# Fitting a helical minibinder to Q9VHN3

The site on the target, UniProt entry Q9VHN3, mixes aromatic rings and methionines with acidic and basic side chains. A binder has to cover the oily surfaces without stripping water from nearby charges and leaving them unpaired.

Target sequence: MDPDDDLVLENEAEEIERLQLPEELKKPIDPEEEDERVARIEFNCSGCEMHEMVHYFGRKPPFALGVIYPEDNYVMRDPFQPPPPRWQSKPEYYIAMGTKCSICSKTVCKDPGCSFYYTASFCLPCGKEELKNWPPEAQARIRKQMSVSQGRQT

Starting minibinder, 83 residues: SDEDLQKLEEQIERLEQRLREIKEQLERGDKETVEKLLDMLYEIFELAMKIAKETGDPEMLWYLFELLFRAYRLLKQAKRMEE

The predicted pose of the binder on its target:
């Protein structure tokens, strides 16, 4: 006989058990380590609707070994997988969301409809003005990239 | 070497083309795009780490981080559509 009432009671007990994980497994070992894993920096793209909480703003995120950005970047840790155990010596994955425009300081994401890079990052309005000052070959390359990206919608 | 750079550029072009194909699949409502986008995220990231270690070319790295961001954006969209 299949007791329907037992199914409800078992579900409730399992939820309580899952919610009451051992305290030692939930405790952070180091307050600085716990703080680094919390995304406290707000990222809002001025060129589109991209909005995220990210973990770091700067050139050398401590969780991104071997990479130094040429500019300050808003960087997010991988939200889809836990970090690898330290004994495995595997890199932690991360995503560079965007930068501040080198001219106006507005925050822009890395979408080619919002920003582009030539020696520095620019929002589209400021970059269009800076294009005039660049060598003709660089201008042609960037204009081609902007033409292709404008054919894309978010 | 020039051969190594050409191989890297070809690999990057292939990743970009695949990302465009997955975007089209997502727009058609294909339900298996989340796993494909996760695979792409990690493949793009591994290539970026290789380039950072071997060449440090800032323009190539910037472009790979752009691709990674685009894959992340699509993955975020794909996870919304599963709900």
């Amino acid at each position: 006989m299949d007791p329907d009432d037992d199914l409800v009671l078992e579900n409730e007990a399992e939820e309580i058990e899952r919610l009451q994980l051992p305290e030692e497994l939930k405790k952070p070992i180091d307050p600085e380590e716990e703080d680094e894993r919390v995304a406290r920096i707000e990222f809002n793209c001025s060129g589109c609707e991209m909005h995220e909480m990210v973990h770091y703003f700067g050139r050398k995120p401590p969780f991104a070994l071997g990479v130094i950005y040429p500019e300050d970047n808003y960087v997010m840790r991988d939200p889809f997988q836990p970090p690898p155990p330290r004994w495995q010596s595997k890199p932690e994955y991360y995503i560079a969301m965007g930068t501040k425009c080198s001219i106006c300081s507005k925050t822009v994401c890395k979408d080619p409809g919002c920003s582009f890079y030539y020696t520095a990052s620019f929002c589209l309005p400021c970059g269009k003005e800076e294009l005039k000052n660049w060598p003709p070959e660089a201008q042609a390359r960037i204009r081609k990239q902007m033409s292709v990206s404008q054919g894309r919608q978010t | 070497s020039d051969e190594d750079l050409q191989k890297l550029e070809e690999q990057i072009e292939r990743l970009e083309q695949r990302l465009r194909e997955i975007k089209e699949q997502l727009e058609r409502g294909d339900k298996e795009t989340v796993e494909k986008l996760l695979d792409m995220l990690y493949e793009i990231f591994e290539l970026a780490m290789k380039i950072a270690k071997e060449t440090g070319d800032p323009e190539m790295l910037w472009y790979l981080f752009e691709l990674l961001f685009r894959a992340y954006r699509l993955l975020k969209q794909a996870k919304r559509m599963e709900e």

The binder meets this site with its second and third helices. Each candidate adds mutations to the template, the best design so far, and is compared with it. All structures and outcomes here are computed predictions, and none comes from an experiment.

## Candidate 1: Y42S+F45H

On binder helix 2, Tyr42 hydrogen-bonds to target Asp78 and Gln81 and rests against Tyr93, while binder Phe45 lies on target Tyr93 and Tyr94. With serine and histidine in their places, predicted affinity rises, and this becomes the template.

Ser42 keeps the Gln81 bond and the Tyr93 contact but loses Asp78. His45 touches both tyrosines and adds a hydrogen bond to the target's Tyr94 backbone. That bond may contribute, though the two mutations cannot be separated.

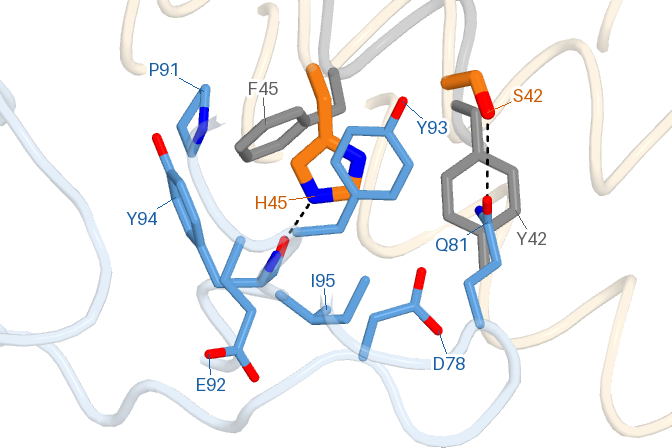
Y42S+F45H near target Asp78, Gln81, Tyr93 and Tyr94, with old side chains gray, new ones orange and target residues blue. Throughout, dashed lines are the polar contacts of just the one model drawn; the text counts only contacts that most of the models share.

## Candidate 2: S42R+H45F+Y63K

This candidate replaces Ser42 and His45, which bond to target Gln81 and Tyr94, along with helix 3's Tyr63, which has no stable target contact. Predicted affinity is about level, so the template stays.

Arg42 and Phe45 lie against the target's tyrosine patch without either hydrogen bond, and Lys63 finds no partner. Either those bonds are worth little or the mutations offset one another.

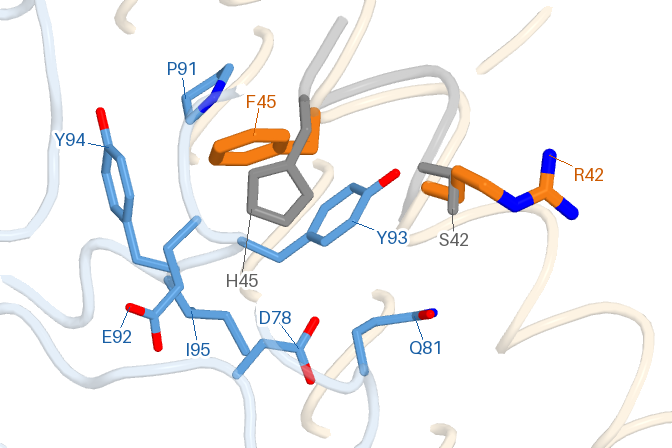
S42R+H45F beside target Gln81, Tyr93 and Tyr94.

## Candidate 3: S42Y+H45F+K53Y+Y63K

Ser42 and His45, beside target Tyr93, revert to their starting residues, while Lys53 and Tyr63, neither in steady contact, also change. The candidate slightly outperforms the template in silico and replaces it.

Tyr42 again bonds to target Asp78 and Gln81, Phe45 lacks the backbone bond, and helix 2's Tyr53 just grazes target Leu65. Lys63 remains unengaged. Only K53Y+Y63K now distinguishes the design from the start, and their contacts hardly explain the gain.

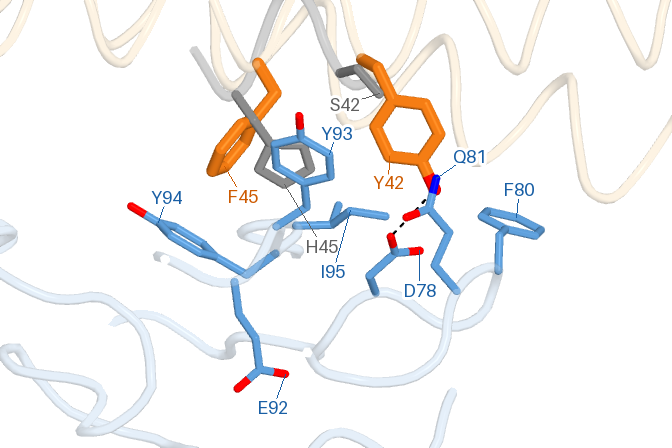
S42Y+H45F with target Asp78, Gln81, Tyr93 and Tyr94.

## Candidate 4: Y53K+K63W

Tyr53, brushing target Leu65, returns to lysine, and the unpartnered Lys63 becomes tryptophan. Predicted affinity falls.

Neither new residue holds a target contact, so the interface offers no clear explanation. Position 63 may prefer a charged side chain to a large ring for reasons internal to the binder.

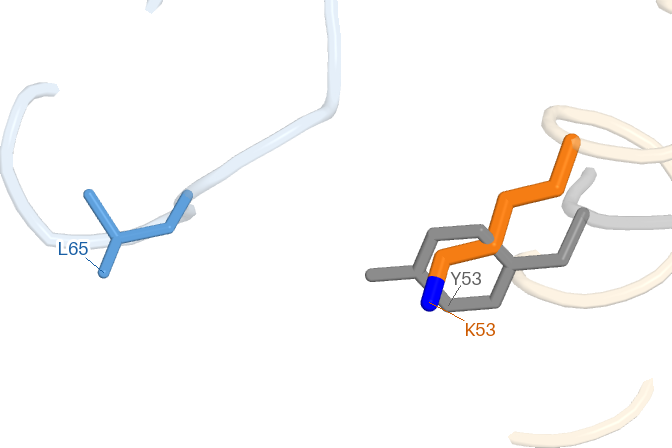
Y53K beside target Leu65.

## Candidate 5: L41M+Y53K

Leu41 on helix 2 leans on target Phe80. It becomes methionine, and Tyr53 again becomes lysine. The prediction barely moves, and neither mutation is kept.

The flexible Met41 reaches target Ile95 as well as Phe80, while the light Leu65 contact disappears. Touching more hydrophobic surface does not guarantee a net gain.

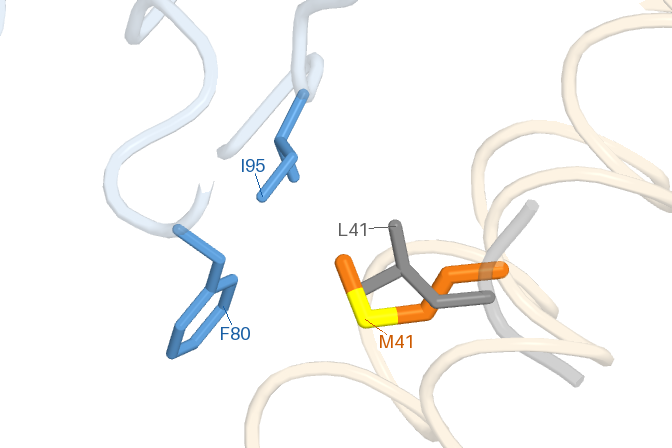
L41M with target Phe80 and Ile95.

## Candidate 6: Y53K+Y72F

Helix 3's Tyr72 sits among target Met50, Met76, Pro79, Phe80, Ile95 and Met97, and hydrogen-bonds to Glu52. Removing its hydroxyl, alongside Y53K, leaves predicted affinity essentially unchanged and the template in place.

Phe72 loses Glu52 but keeps the hydrophobic neighbors, which suggests that the ring matters more than the hydrogen bond.

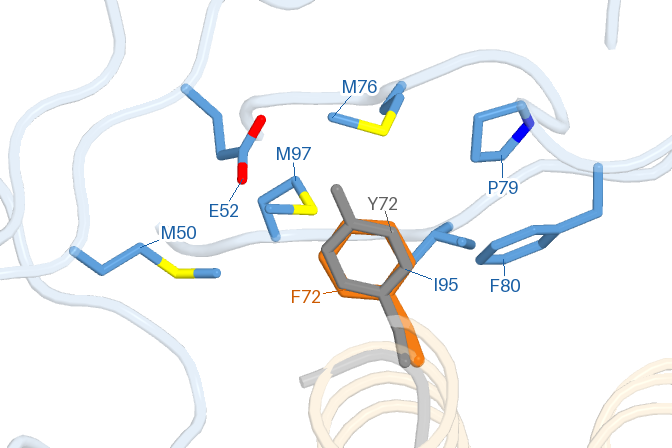
Y72F among target Met50, Glu52, Met76, Phe80 and Met97.

## Candidate 7: Y53K+E66D

Here Y53K accompanies the shortening of Glu66, a helix 3 residue lying against target Pro112. Predicted affinity falls sharply.

Asp66 leaves Pro112 for a salt bridge with target Lys110, and binder Phe65 loses its own contact with that lysine. Since Y53K has appeared in two neutral candidates, E66D is the likelier cause. The new ion pair may come at the expense of more valuable packing.

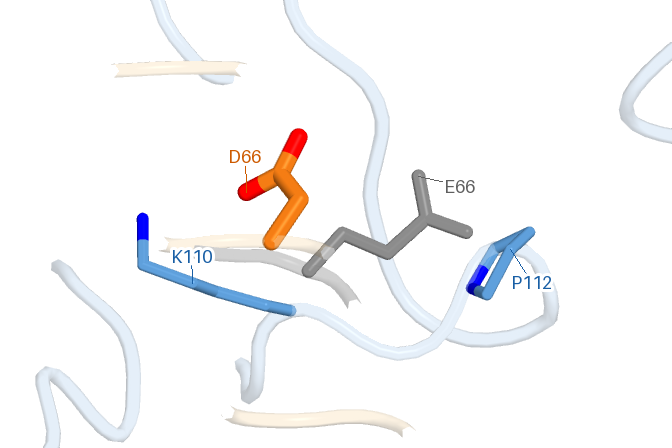
E66D with target Lys110 and Pro112.

## Candidate 8: Y53K+L68M

Leu68 on helix 3 touches target Ile95. Changing it to methionine, together with Y53K, brings a slight rise in predicted affinity, and both mutations enter the template.

Met68 still meets Ile95, and Lys53 has no stable contact. Methionine may fit the same surface a little better, although no new partner accounts for the difference.

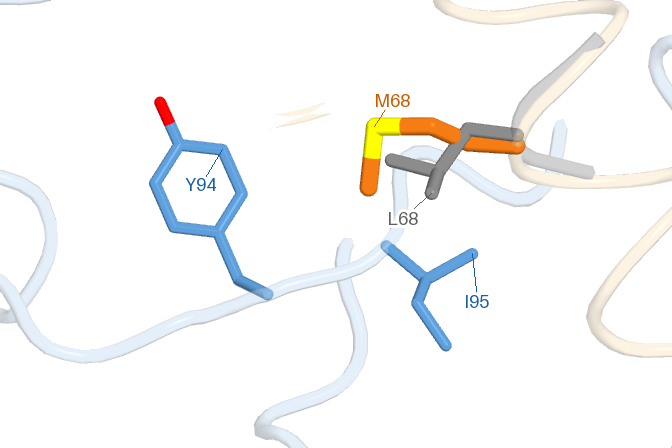
L68M near target Tyr94 and Ile95.

## Candidate 9: W62L+M68L

Helix 3's Trp62 spans target Lys110, Phe116 and Tyr117, and Met68 touches target Ile95. With leucine at both positions, the candidate slightly underperforms in silico.

Leu62 reaches only Tyr117, while Leu68 keeps Ile95. A small aliphatic group probably cannot cover what the indole ring does, but the reversion at 68 could also explain the loss.

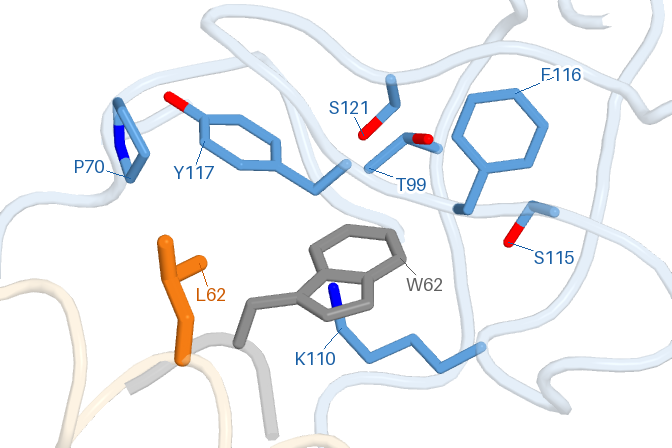
W62L facing target Lys110, Phe116 and Tyr117.

## Candidate 10: M68I+K76R

Met68, against target Ile95, becomes isoleucine. Farther along helix 3, Lys76, salt-bridged to target Glu52, becomes arginine. Predicted affinity rises slightly, making this the template.

Both residues keep their partners. The less flexible isoleucine may cost less to immobilize, and arginine's guanidinium may pair better with the carboxylate, but neither effect is isolated.

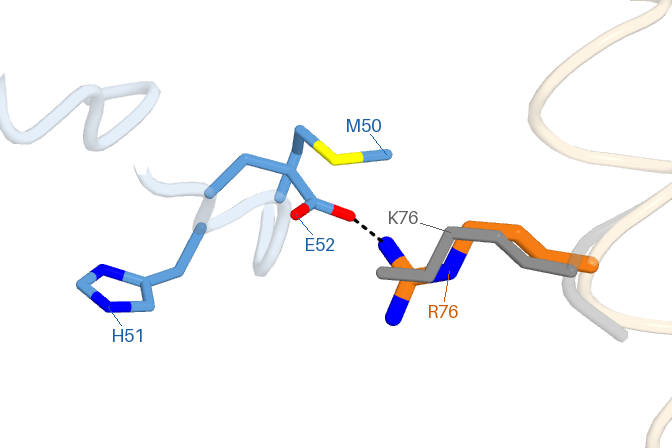
K76R near target Met50, His51 and Glu52.

## Candidate 11: I68L+F69Y+R76K

Binder Phe69, on helix 3, nestles among target Met50, Met97, Cys109, Lys110 and Asp111. It gains a hydroxyl, while Ile68 and Arg76, the partners of target Ile95 and Glu52, revert to leucine and lysine. A slight fall in predicted affinity follows.

All three keep their neighbors, but binder Arg73 loses its salt bridge to target Asp111. The hydroxyl may disturb that pair, though the reversions alone could account for the decline.

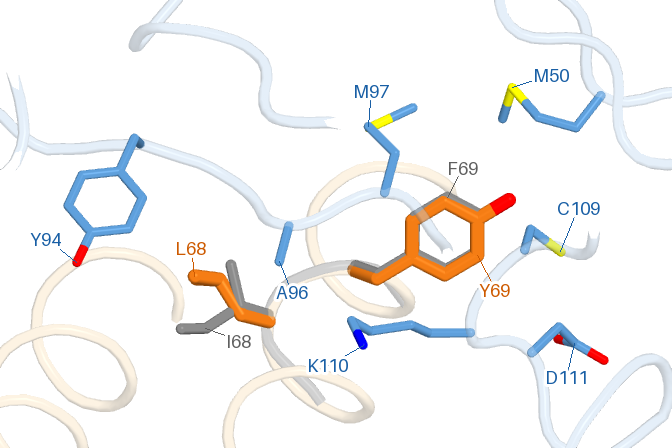
I68L+F69Y with target Met50, Met97, Cys109, Lys110 and Asp111.

## Candidate 12: W62M+I68L+R76K

In this template, Trp62 covers target Thr99, Lys110, Phe116, Tyr117 and Ser121. Methionine here, with the same two reversions, underperforms in silico.

Met62 touches only target Pro70 and Tyr117, and binder Phe65 loses target Ala96, as it does in the Leu62 candidate. The drop is clearer than in candidate 11, which shares the reversions, suggesting that this patch prefers a broad, flat ring.

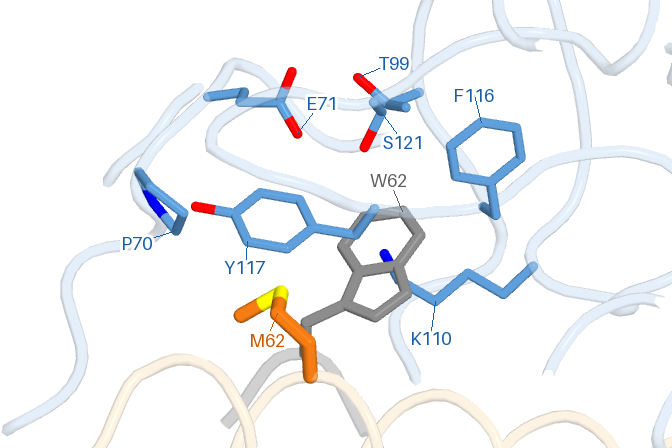
W62M near target Pro70, Thr99, Lys110, Phe116 and Tyr117.

## Candidate 13: P58M

Pro58, early in helix 3, only skims target Tyr117. Substituting methionine makes no appreciable difference to predicted affinity, and the template stands.

Met58 reaches target Pro70, but among other shifts binder Trp62 loses target Thr99 and Phe116. The gains and losses may cancel.

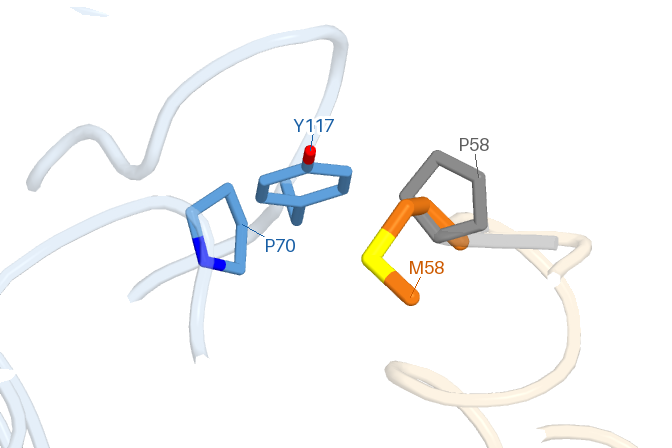
P58M with target Pro70 and Tyr117.

## Candidate 14: E59L+I68L+R76K

Helix 3's Glu59 rests on target Tyr117 and forms a salt bridge with Arg141. When it becomes leucine, with the reversions at 68 and 76, predicted affinity falls.

Leu59 touches both target residues but cannot balance the arginine's charge. Lys76 keeps its salt bridge and adds a bond to the target's His51 backbone. The missing ion pair at 59 plausibly adds to any cost of the reversions.

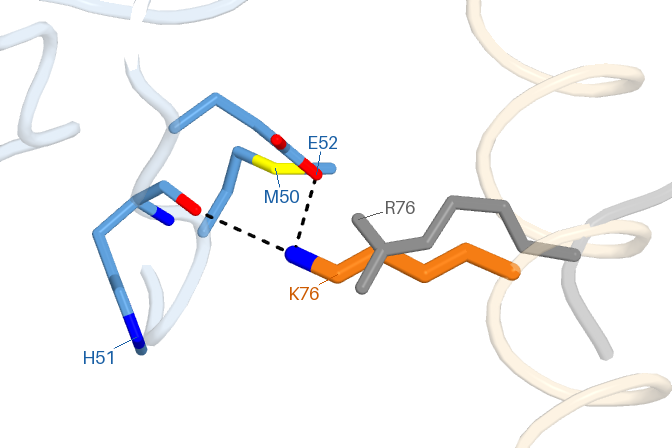
R76K beside target Met50, His51 and Glu52.

## Candidate 15: E66Q+I68L+R76K

Glu66, against target Pro112, becomes a neutral amide of similar length, again with leucine at 68 and lysine at 76. In silico, the candidate underperforms slightly.

Gln66 leaves Pro112 and hydrogen-bonds to the target's Lys110 backbone, while binder Trp62 loses some packing. The reversions may explain this small decline, so losing the charge at 66 appears less costly than shortening the side chain.

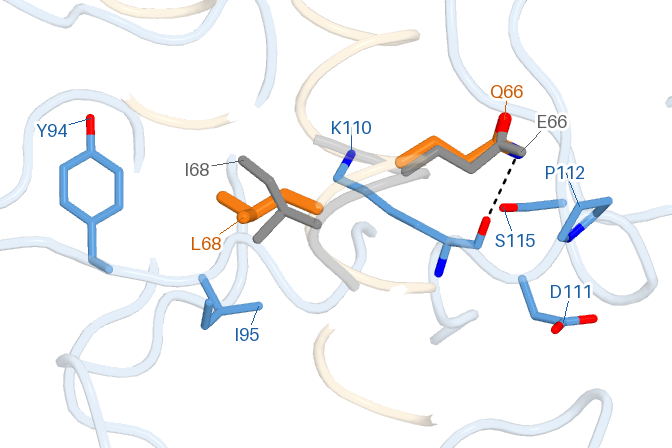
E66Q+I68L near target Ile95, Lys110 and Pro112.

## The final design

Candidate 10 is the best overall. It carries Y63K+L68I+K76R relative to the starting design, and its predicted affinity is far higher, with a confidently modelled interface.

Final sequence: SDEDLQKLEEQIERLEQRLREIKEQLERGDKETVEKLLDMLYEIFELAMKIAKETGDPEMLWKLFELIFRAYRLLRQAKRMEE

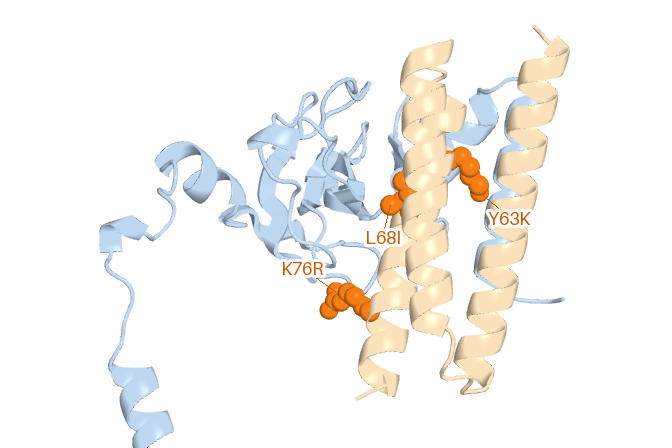
The final complex, with the target pale blue, the binder pale orange and the side chains changed by Y63K+L68I+K76R as orange spheres.

## What this target wants from a binder

The predictions favor an aromatic face on helix 3. Binder Trp62 covers target Phe116 and Tyr117, Phe65 meets target Tyr69 and Ala96, and Phe69 and Tyr72 occupy the methionine-rich patch, with phenylalanine apparently tolerated at 72. Beside them, Ile68 offers a hydrophobic side chain to target Ile95.

On helix 2, Leu38 and Leu41 cover target Phe80, while Tyr42 and Phe45 meet the region around target Tyr93. This pair seems adaptable, since serine and histidine also do well there.

Around this core, the favored design matches charges: binder Glu59 with target Arg141, Arg73 with target Asp111, and Arg76 with target Glu52. It also keeps glutamate at 66, against target Pro112, and has lysine at 63, whose role the contacts leave unexplained.

The predictions disfavor candidates with aspartate at 66 most strongly, and also those with a smaller nonaromatic residue at 62, leucine at 59 or tryptophan at 63. Each of these mutations comes with others, so their individual costs remain inferences.